Client: My target is a gene transfer agent family protein from Sphingomonadales: MSGAVNSARGEAALELGGETLRLRPSFAALVAAEEEPGPLFELVDRAADGKLSLSDIAALFWHCLVDPPGGLTREALGEAIVEAGLAKLSPVLRGILKQILGGR

My starting nanobody is: QVQLVESGGGLVQPGGSLRLSCAASGFILSFKPTSWVRQAPGEGFEWVSSINLLDLIKDGDSAKGRFTTSRDDAKNTLYLQMSNLQPEDTGVYYCATQISASSRTEYDSWGQGTQVTVSS

Predicted complex (target, then binder):
């Protein structure tokens, strides 16, 4: 299921429900993400301004998944995020947002 | 219930150091732009520093070179490490959530504050 994170490719690990999910904010992932929460710079602005929503977070994580486990649904990811707790996940989220702003 | 509780203040001699803590409950601290703000006796509030979700830290003139702001996401706690303290740093130190990341004067939640006294 979970594989080793490759930091040279900009990957991050998201620990949910005993699983390690791989996230990569690739160009394709970010383009796909923009279709849902909207332009990424607006998302980053909302994050900086304390106005990021759960749906923003779930959408960003969802579109950045690399080789997700078979059968993982958007809703299951959202429930796992709630179960894990946003405070625990904020460092991963911060890392992705920083890559969006500054690369690598 | 949203709550911010400062601690770590005390009496220190000039040149000394203190580490202030601000424990947050009822909300996730890292998702809100948050500031350290201080008030000297008989004075208005002075913005000391701020931090947001992206770890963008901004320091006021009083903090530059002497104070370091940090946050522990797992403990939902904000810190202010103060060094080389001087008598003019005496006052009550508060942590407060900002209405927006660009606002250094508008806050929606405040702690009760912790007293810092630097006496020669």
């Amino acid at each position: 299921m979970s594989g080793a994170v490759n930091s040279a490719r900009g990957e991050a690990a998201l620990e949910l429900g005993g699983e390690t999910l791989r996230l990569r904010p690739s160009f394709a992932a970010l383009v796909a993400a923009e279709e849902e929460p909207g332009p990424l710079f607006e998302l980053v602005d909302r994050a900086a301004d304390g106005k990021l929503s759960l749906s923003d977070i779930a959408a960003l994580f969802w579109h950045c998944l690399v080789d997700p486990p078979g059968g993982l649904t958007r809703e299951a990811l959202g429930e796992a995020i709630v179960e894990a707790g946003l405070a625990k996940l904020s460092p991963v989220l911060r890392g992705i947002l920083k890559q969006i702003l500054g690369g690598r | 219930q949203v709550q911010l509780v400062e601690s770590g203040g005390g009496l220190v001699q000039p040149g000394g150091s203190l580490r202030l803590s601000c424990a947050a409950s009822g909300f996730i601290l890292s998702f809100k732009p948050t500031s350290w703000v201080r008030q000297a006796p008989g004075e208005g509030f002075e913005w000391v520093s701020s931090i947001n979700l992206l770890d963008l830290i901004k320091d006021g003139d009083s903090a530059k070179g002497r104070f370091t702001t940090s946050r522990d996401d797992a403990k939902n706690t904000l810190y202010l490490q103060m060094s080389n303290l001087q008598p003019e740093d005496t006052g009550v130190y508060y942590c407060a959530t900002q209405i927006s990341a660009s606002s250094r004067t508008e806050y929606d939640s405040w702690g009760q504050g912790t007293q810092v006294t630097v006496s020669s």

How does it sit?

Consultant: Every structure and binding outcome here is computed, not measured. Numbering runs sequentially along each chain, without an antibody scheme.

In CDR1, I28 rests on target L86 and A87, S30 hydrogen-bonds to target S90, F31 nestles among target I57, L86, S90 and L93, and P33 meets target D49. In CDR2, L53 and L54 cover target A47, A48 and L97. Target R94 hydrogen-bonds with binder L53 through backbone and forms salt bridges with binder D55 and framework D73. CDR3's A101 makes a backbone hydrogen bond to target D49. Each step is compared with the template, the best design so far.

Client: Give me a call on P33→Q + N52→T + L53→G: keep, cut, or indifferent?

Consultant: Cut; predicted binding worsens sharply. No reliable pose emerges. Glycine removes the side chain lying against target A47, and losing proline may loosen CDR1, but the replacements can't be judged separately.

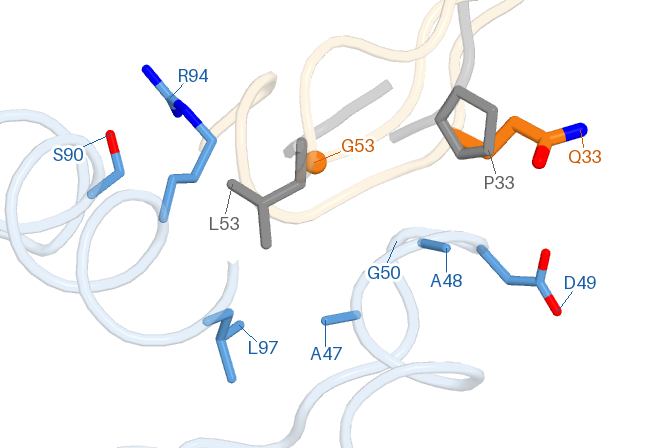
L53→G and P33→Q near target A47, D49 and R94, with old side chains gray, new ones orange and target residues blue. Here and below, any dashes link polar atoms that lie close in one sampled model; a bond that most other predictions lack is treated as absent in the text.

Client: Which binds more tightly, the template or I28→T + S30→L + K32→Y?

Consultant: The template, by prediction; the variant's placement is uncertain. Threonine offers target L86 and A87 less hydrocarbon, and leucine cannot make serine's hydrogen bond to target S90. Binder K32 has no steady contact to lose.

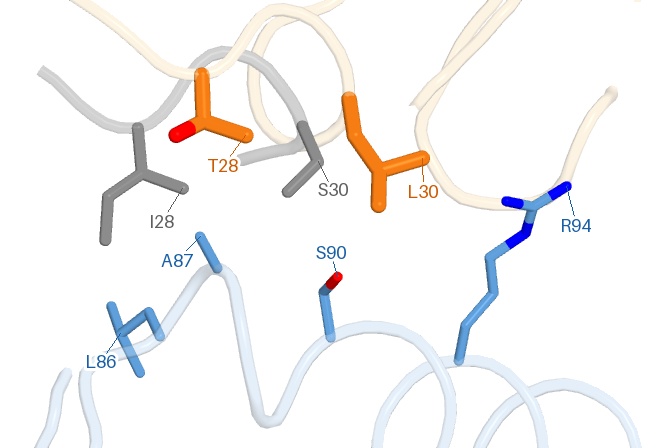
S30→L and I28→T near target L86, A87 and S90.

Client: Up, down, or flat: binding after F31→W + K32→L + P33→H?

Consultant: Predicted down, with no dependable pose. Larger rings might crowd CDR1 against target L86 and D49, though that is only an inference.

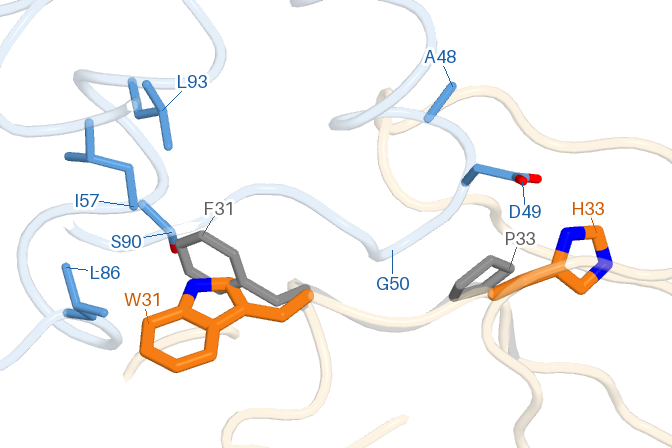
F31→W and P33→H, overlaid on the template's pose, near target D49, L86 and L93.

Client: What does P33→T alone do to the strength of the complex?

Consultant: It is predicted to weaken it, leaving the pose unresolved. Every variant without this proline has fared worse, so its ring may both brace CDR1 and fit against target D49.

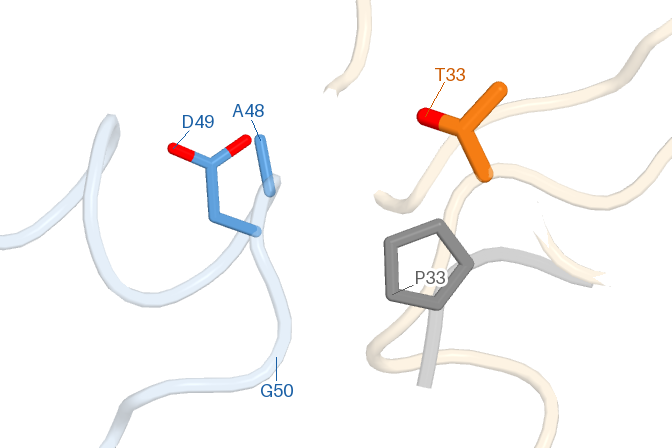
P33→T beside target A48, D49 and G50.

Client: If you tried I28→W + D55→Y, what would you anticipate?

Consultant: A steep decline in predicted binding, and no trustworthy pose. Tyrosine gives up the charge that pairs with target R94, and tryptophan may be too bulky beside target L86 and A87. Either could be responsible.

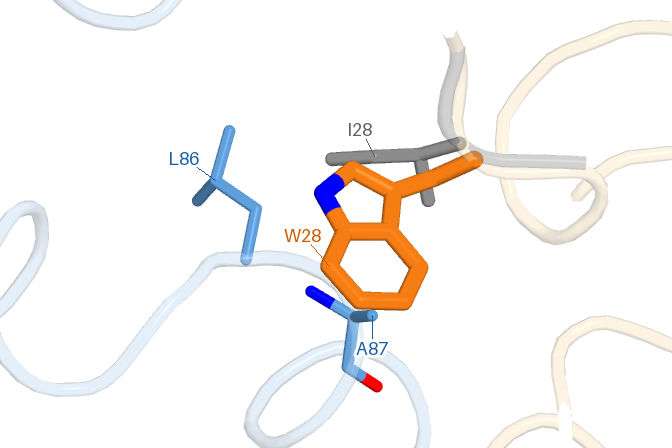
I28→W, overlaid on the template's pose, near target L86 and A87.

Client: Is F31→Y a stronger binder than the template?

Consultant: Yes, predicted stronger, so it becomes the template. The ring still lies against target L86, S90 and L93, and its new hydroxyl hydrogen-bonds to L86's backbone. That bond plausibly outweighs losing the contact with target I57, and binder L54's with target A48.

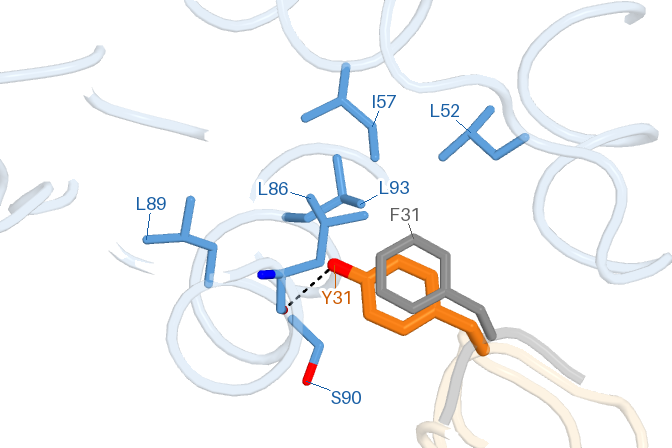
F31→Y among target I57, L86, S90 and L93.

Client: Keep, cut, or indifferent on I99→K?

Consultant: Indifferent; predicted binding is flat, and the template stands. This CDR3 isoleucine has no steady target contact, and lysine only grazes target K51, so the position probably contributes little.

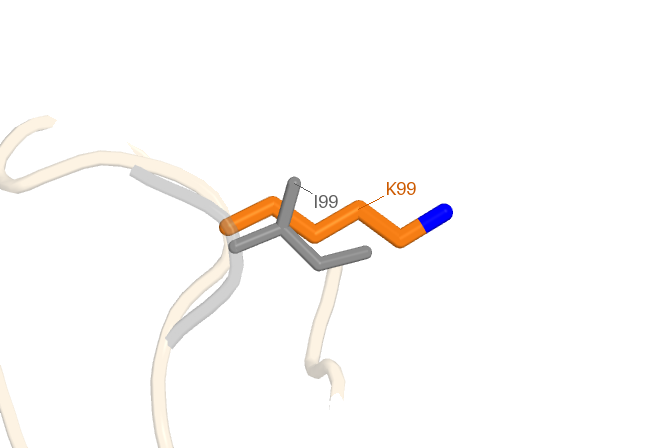
I99→K, with no target residue close enough to draw.

Client: Compare Y31→W + A101→Y with the template: which binds more tightly?

Consultant: The template is expected to. Tryptophan reaches target I57 and hydrogen-bonds to S90, but forfeits the bond to L86's backbone. Binder L53 also leaves target A47, while binder L54 regains A48. Y101 keeps alanine's contacts with target D49, so I suspect position 31, without proof.

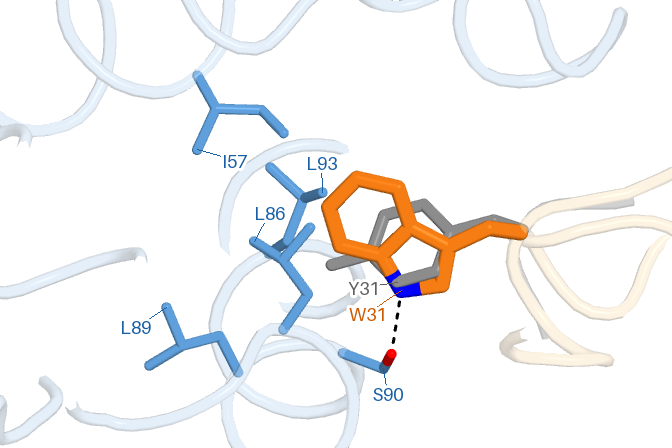
Y31→W among target I57, L86, S90 and L93.

Client: Up, down, or flat after K32→Q + L53→F + A101→F?

Consultant: Predicted up, and all three enter the template. F53 keeps leucine's contacts and spreads across target S90, L93, R94 and L97, a largely nonpolar surface that suits a broad ring. Binder D55 gains a salt bridge to target K98 while lying less snugly against R94, and binder S30 loses its hydrogen bond. Q32 merely brushes target G50; F101 retains only the backbone bond to target D49. F53 is an appealing explanation, but isn't tested alone.

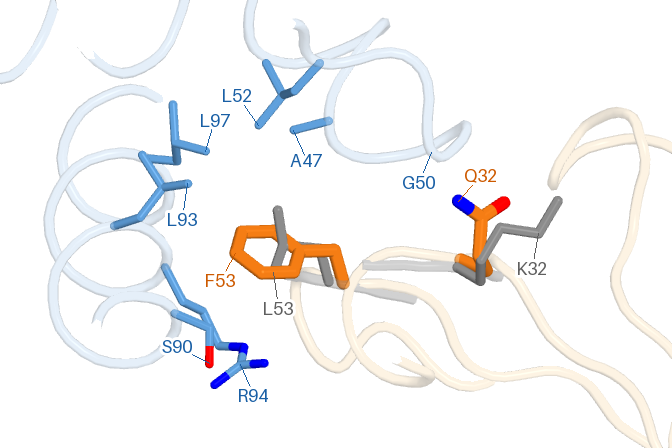
L53→F and K32→Q near target A47, G50, L93, R94 and L97.

Client: What does L56→D + S100→K do to the complex?

Consultant: It strengthens it in the prediction, and both are carried forward. The contacts don't explain why: CDR2 position 56 has no steady partner before or after, and CDR3 position 100 only skims target D49 either way. Longer-range charge attraction is possible.

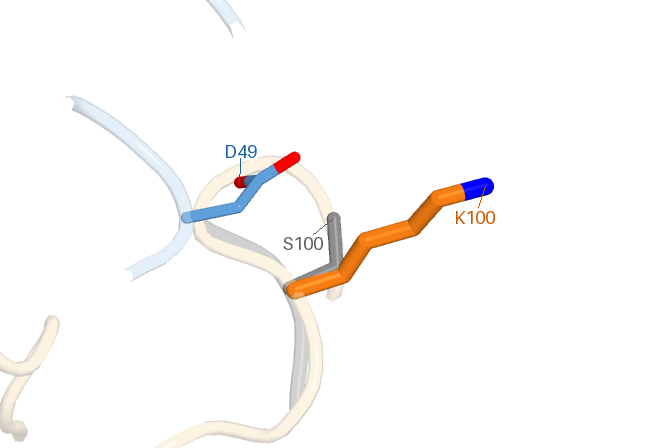
S100→K near target D49.

Client: What would you anticipate from S30→W?

Consultant: A large predicted decline. Serine barely reaches the target, whereas tryptophan settles on target L86, A87 and S90. But binder I28 loses its hold there, and binder Y31 trades its bond to target L86 for one to target L52's backbone. Despite new contacts, the bulky ring seems to displace better-placed neighbors.

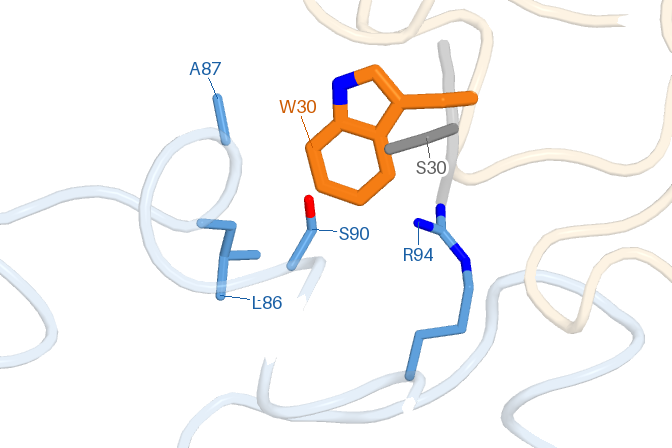
S30→W near target L86, A87, S90 and R94.

Client: Is Q32→G + N52→I stronger than the template?

Consultant: No, predicted much weaker, without a credible pose. Glycine may slacken CDR1, and branched isoleucine may fit poorly where CDR2's asparagine now rests on target A48. Their effects can't be separated.

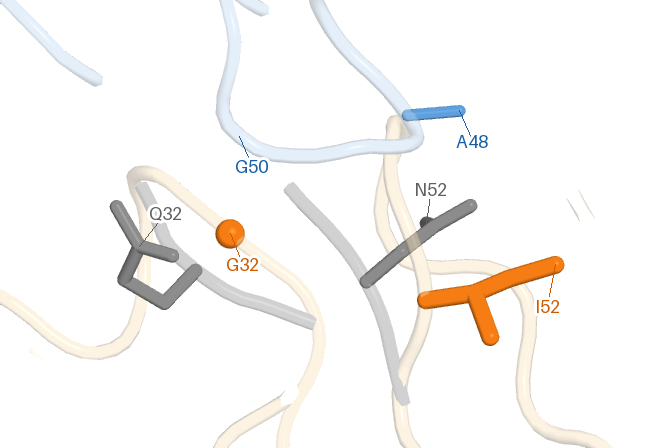
N52→I and Q32→G, overlaid on the template's pose, near target A48 and G50.

Client: Your call on Y31→F + I99→K + F101→A?

Consultant: Cut; modelled binding worsens. Phenylalanine loses the bond to target L86's backbone and the contact with L93. K99 stays peripheral, and A101 keeps the bond to target D49 while touching A48. The earlier single replacements point to the missing hydroxyl, though position 101 may contribute.

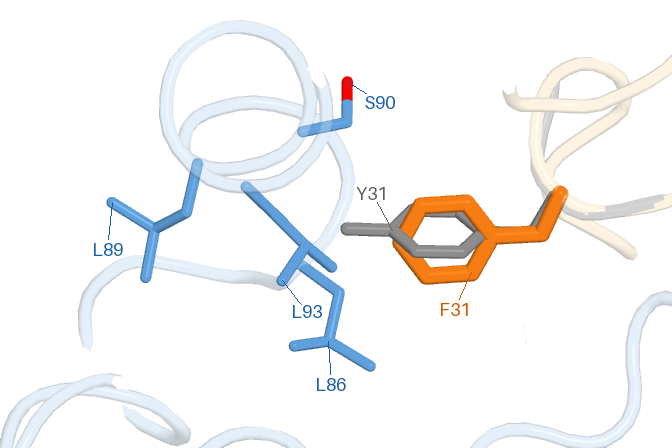
Y31→F among target L86, S90 and L93.

Client: Which binds more tightly, Y31→L or the template?

Consultant: The predictions favor the template. Leucine touches target L86 but loses S90, L93 and the hydrogen bond, consistent with this site needing both ring and hydroxyl.

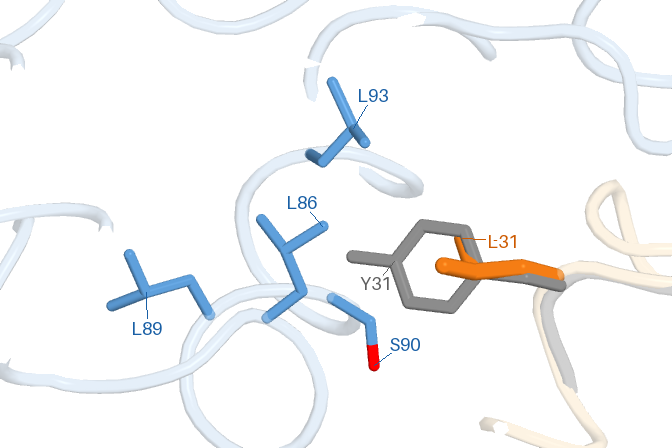
Y31→L near target L86, S90 and L93.

Client: Up, down, or flat with Y31→R + L54→I + S102→Y?

Consultant: Far down in the prediction, with no settled pose. Arginine would bring charge among the target's leucines, and isoleucine reshapes the contact with target L97. CDR3's S102 has no steady partner. No single culprit is identifiable.

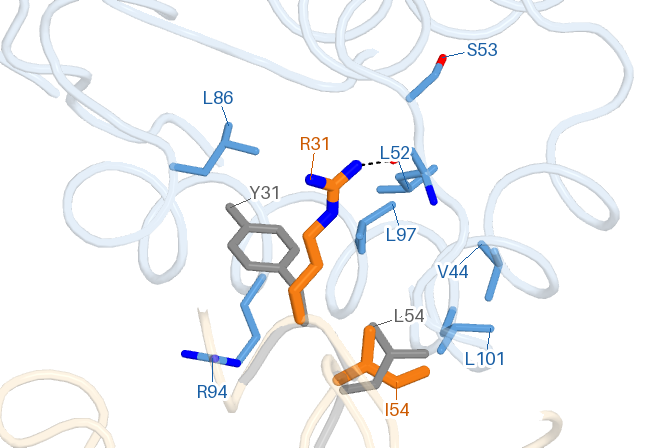
Y31→R and L54→I near target L86, R94 and L97.

Client: What does Y31→H do to the complex?

Consultant: It greatly weakens predicted binding. Histidine touches target L86 and hydrogen-bonds to S90, but misses L93 and L86's backbone. A shorter, more polar ring apparently cannot stand in for tyrosine.

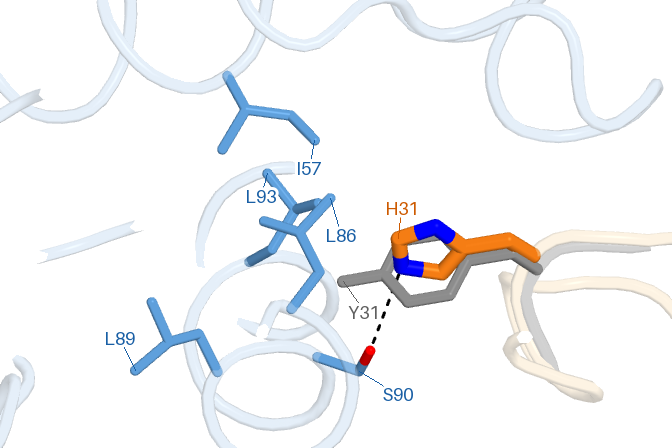
Y31→H among target L86, S90 and L93.

Client: And what would you anticipate from S30→V + L54→S + F101→V?

Consultant: A severe predicted decline, with the pose in doubt. Serine at 54 removes the hydrophobic partner of target L97, a plausible cost, though either valine could also matter.

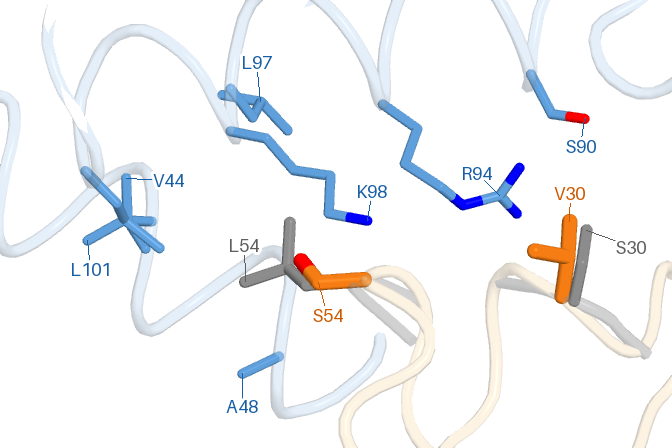
L54→S and S30→V, overlaid on the template's pose, near target S90, R94 and L97.

Client: Which design comes out best overall?

Consultant: The one carrying F31→Y + K32→Q + L53→F + L56→D + S100→K + A101→F. Its predicted binding is far better than the start's, with moderate confidence in the interface.

Its sequence is: QVQLVESGGGLVQPGGSLRLSCAASGFILSYQPTSWVRQAPGEGFEWVSSINFLDDIKDGDSAKGRFTTSRDDAKNTLYLQMSNLQPEDTGVYYCATQIKFSSRTEYDSWGQGTQVTVSS

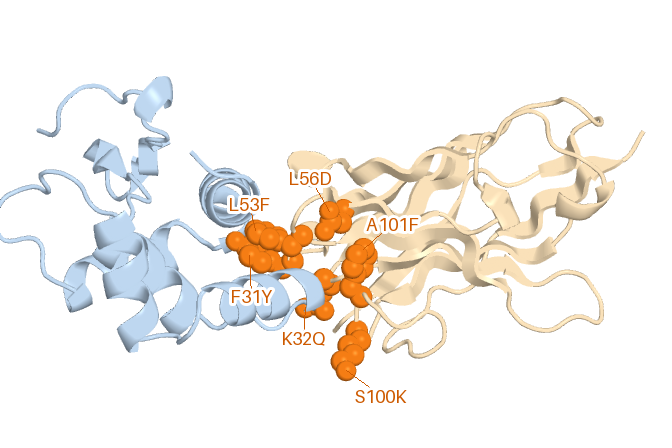
The whole final complex, target pale blue and binder pale orange, with side chains that differ from the start as orange spheres.

Client: So what does this target want from a binder?

Consultant: The predictions favor hydrophobic cover for its helices, secured by well-placed polar bonds. The clearest preference is tyrosine at binder 31, with its ring against target L86, S90 and L93 and its hydroxyl on L86's backbone. Proline at 33, beside target D49, and a small residue at 30 also have support from single replacements.

Less certainly, they favor an aromatic at binder 53 spanning target A47, L93 and L97, aliphatic side chains at 28 and 54, and asparagine at 52 against target A48. Acidic side chains at binder 55 and 73 complement target R94, with 55 also reaching K98. Binder 101 bonds to target D49 through backbone, so its side chain seems less constrained.

They disfavor losing the proline, shortening the tyrosine or removing its hydroxyl, and adding bulk at 30, where extra contact comes at its neighbors' expense.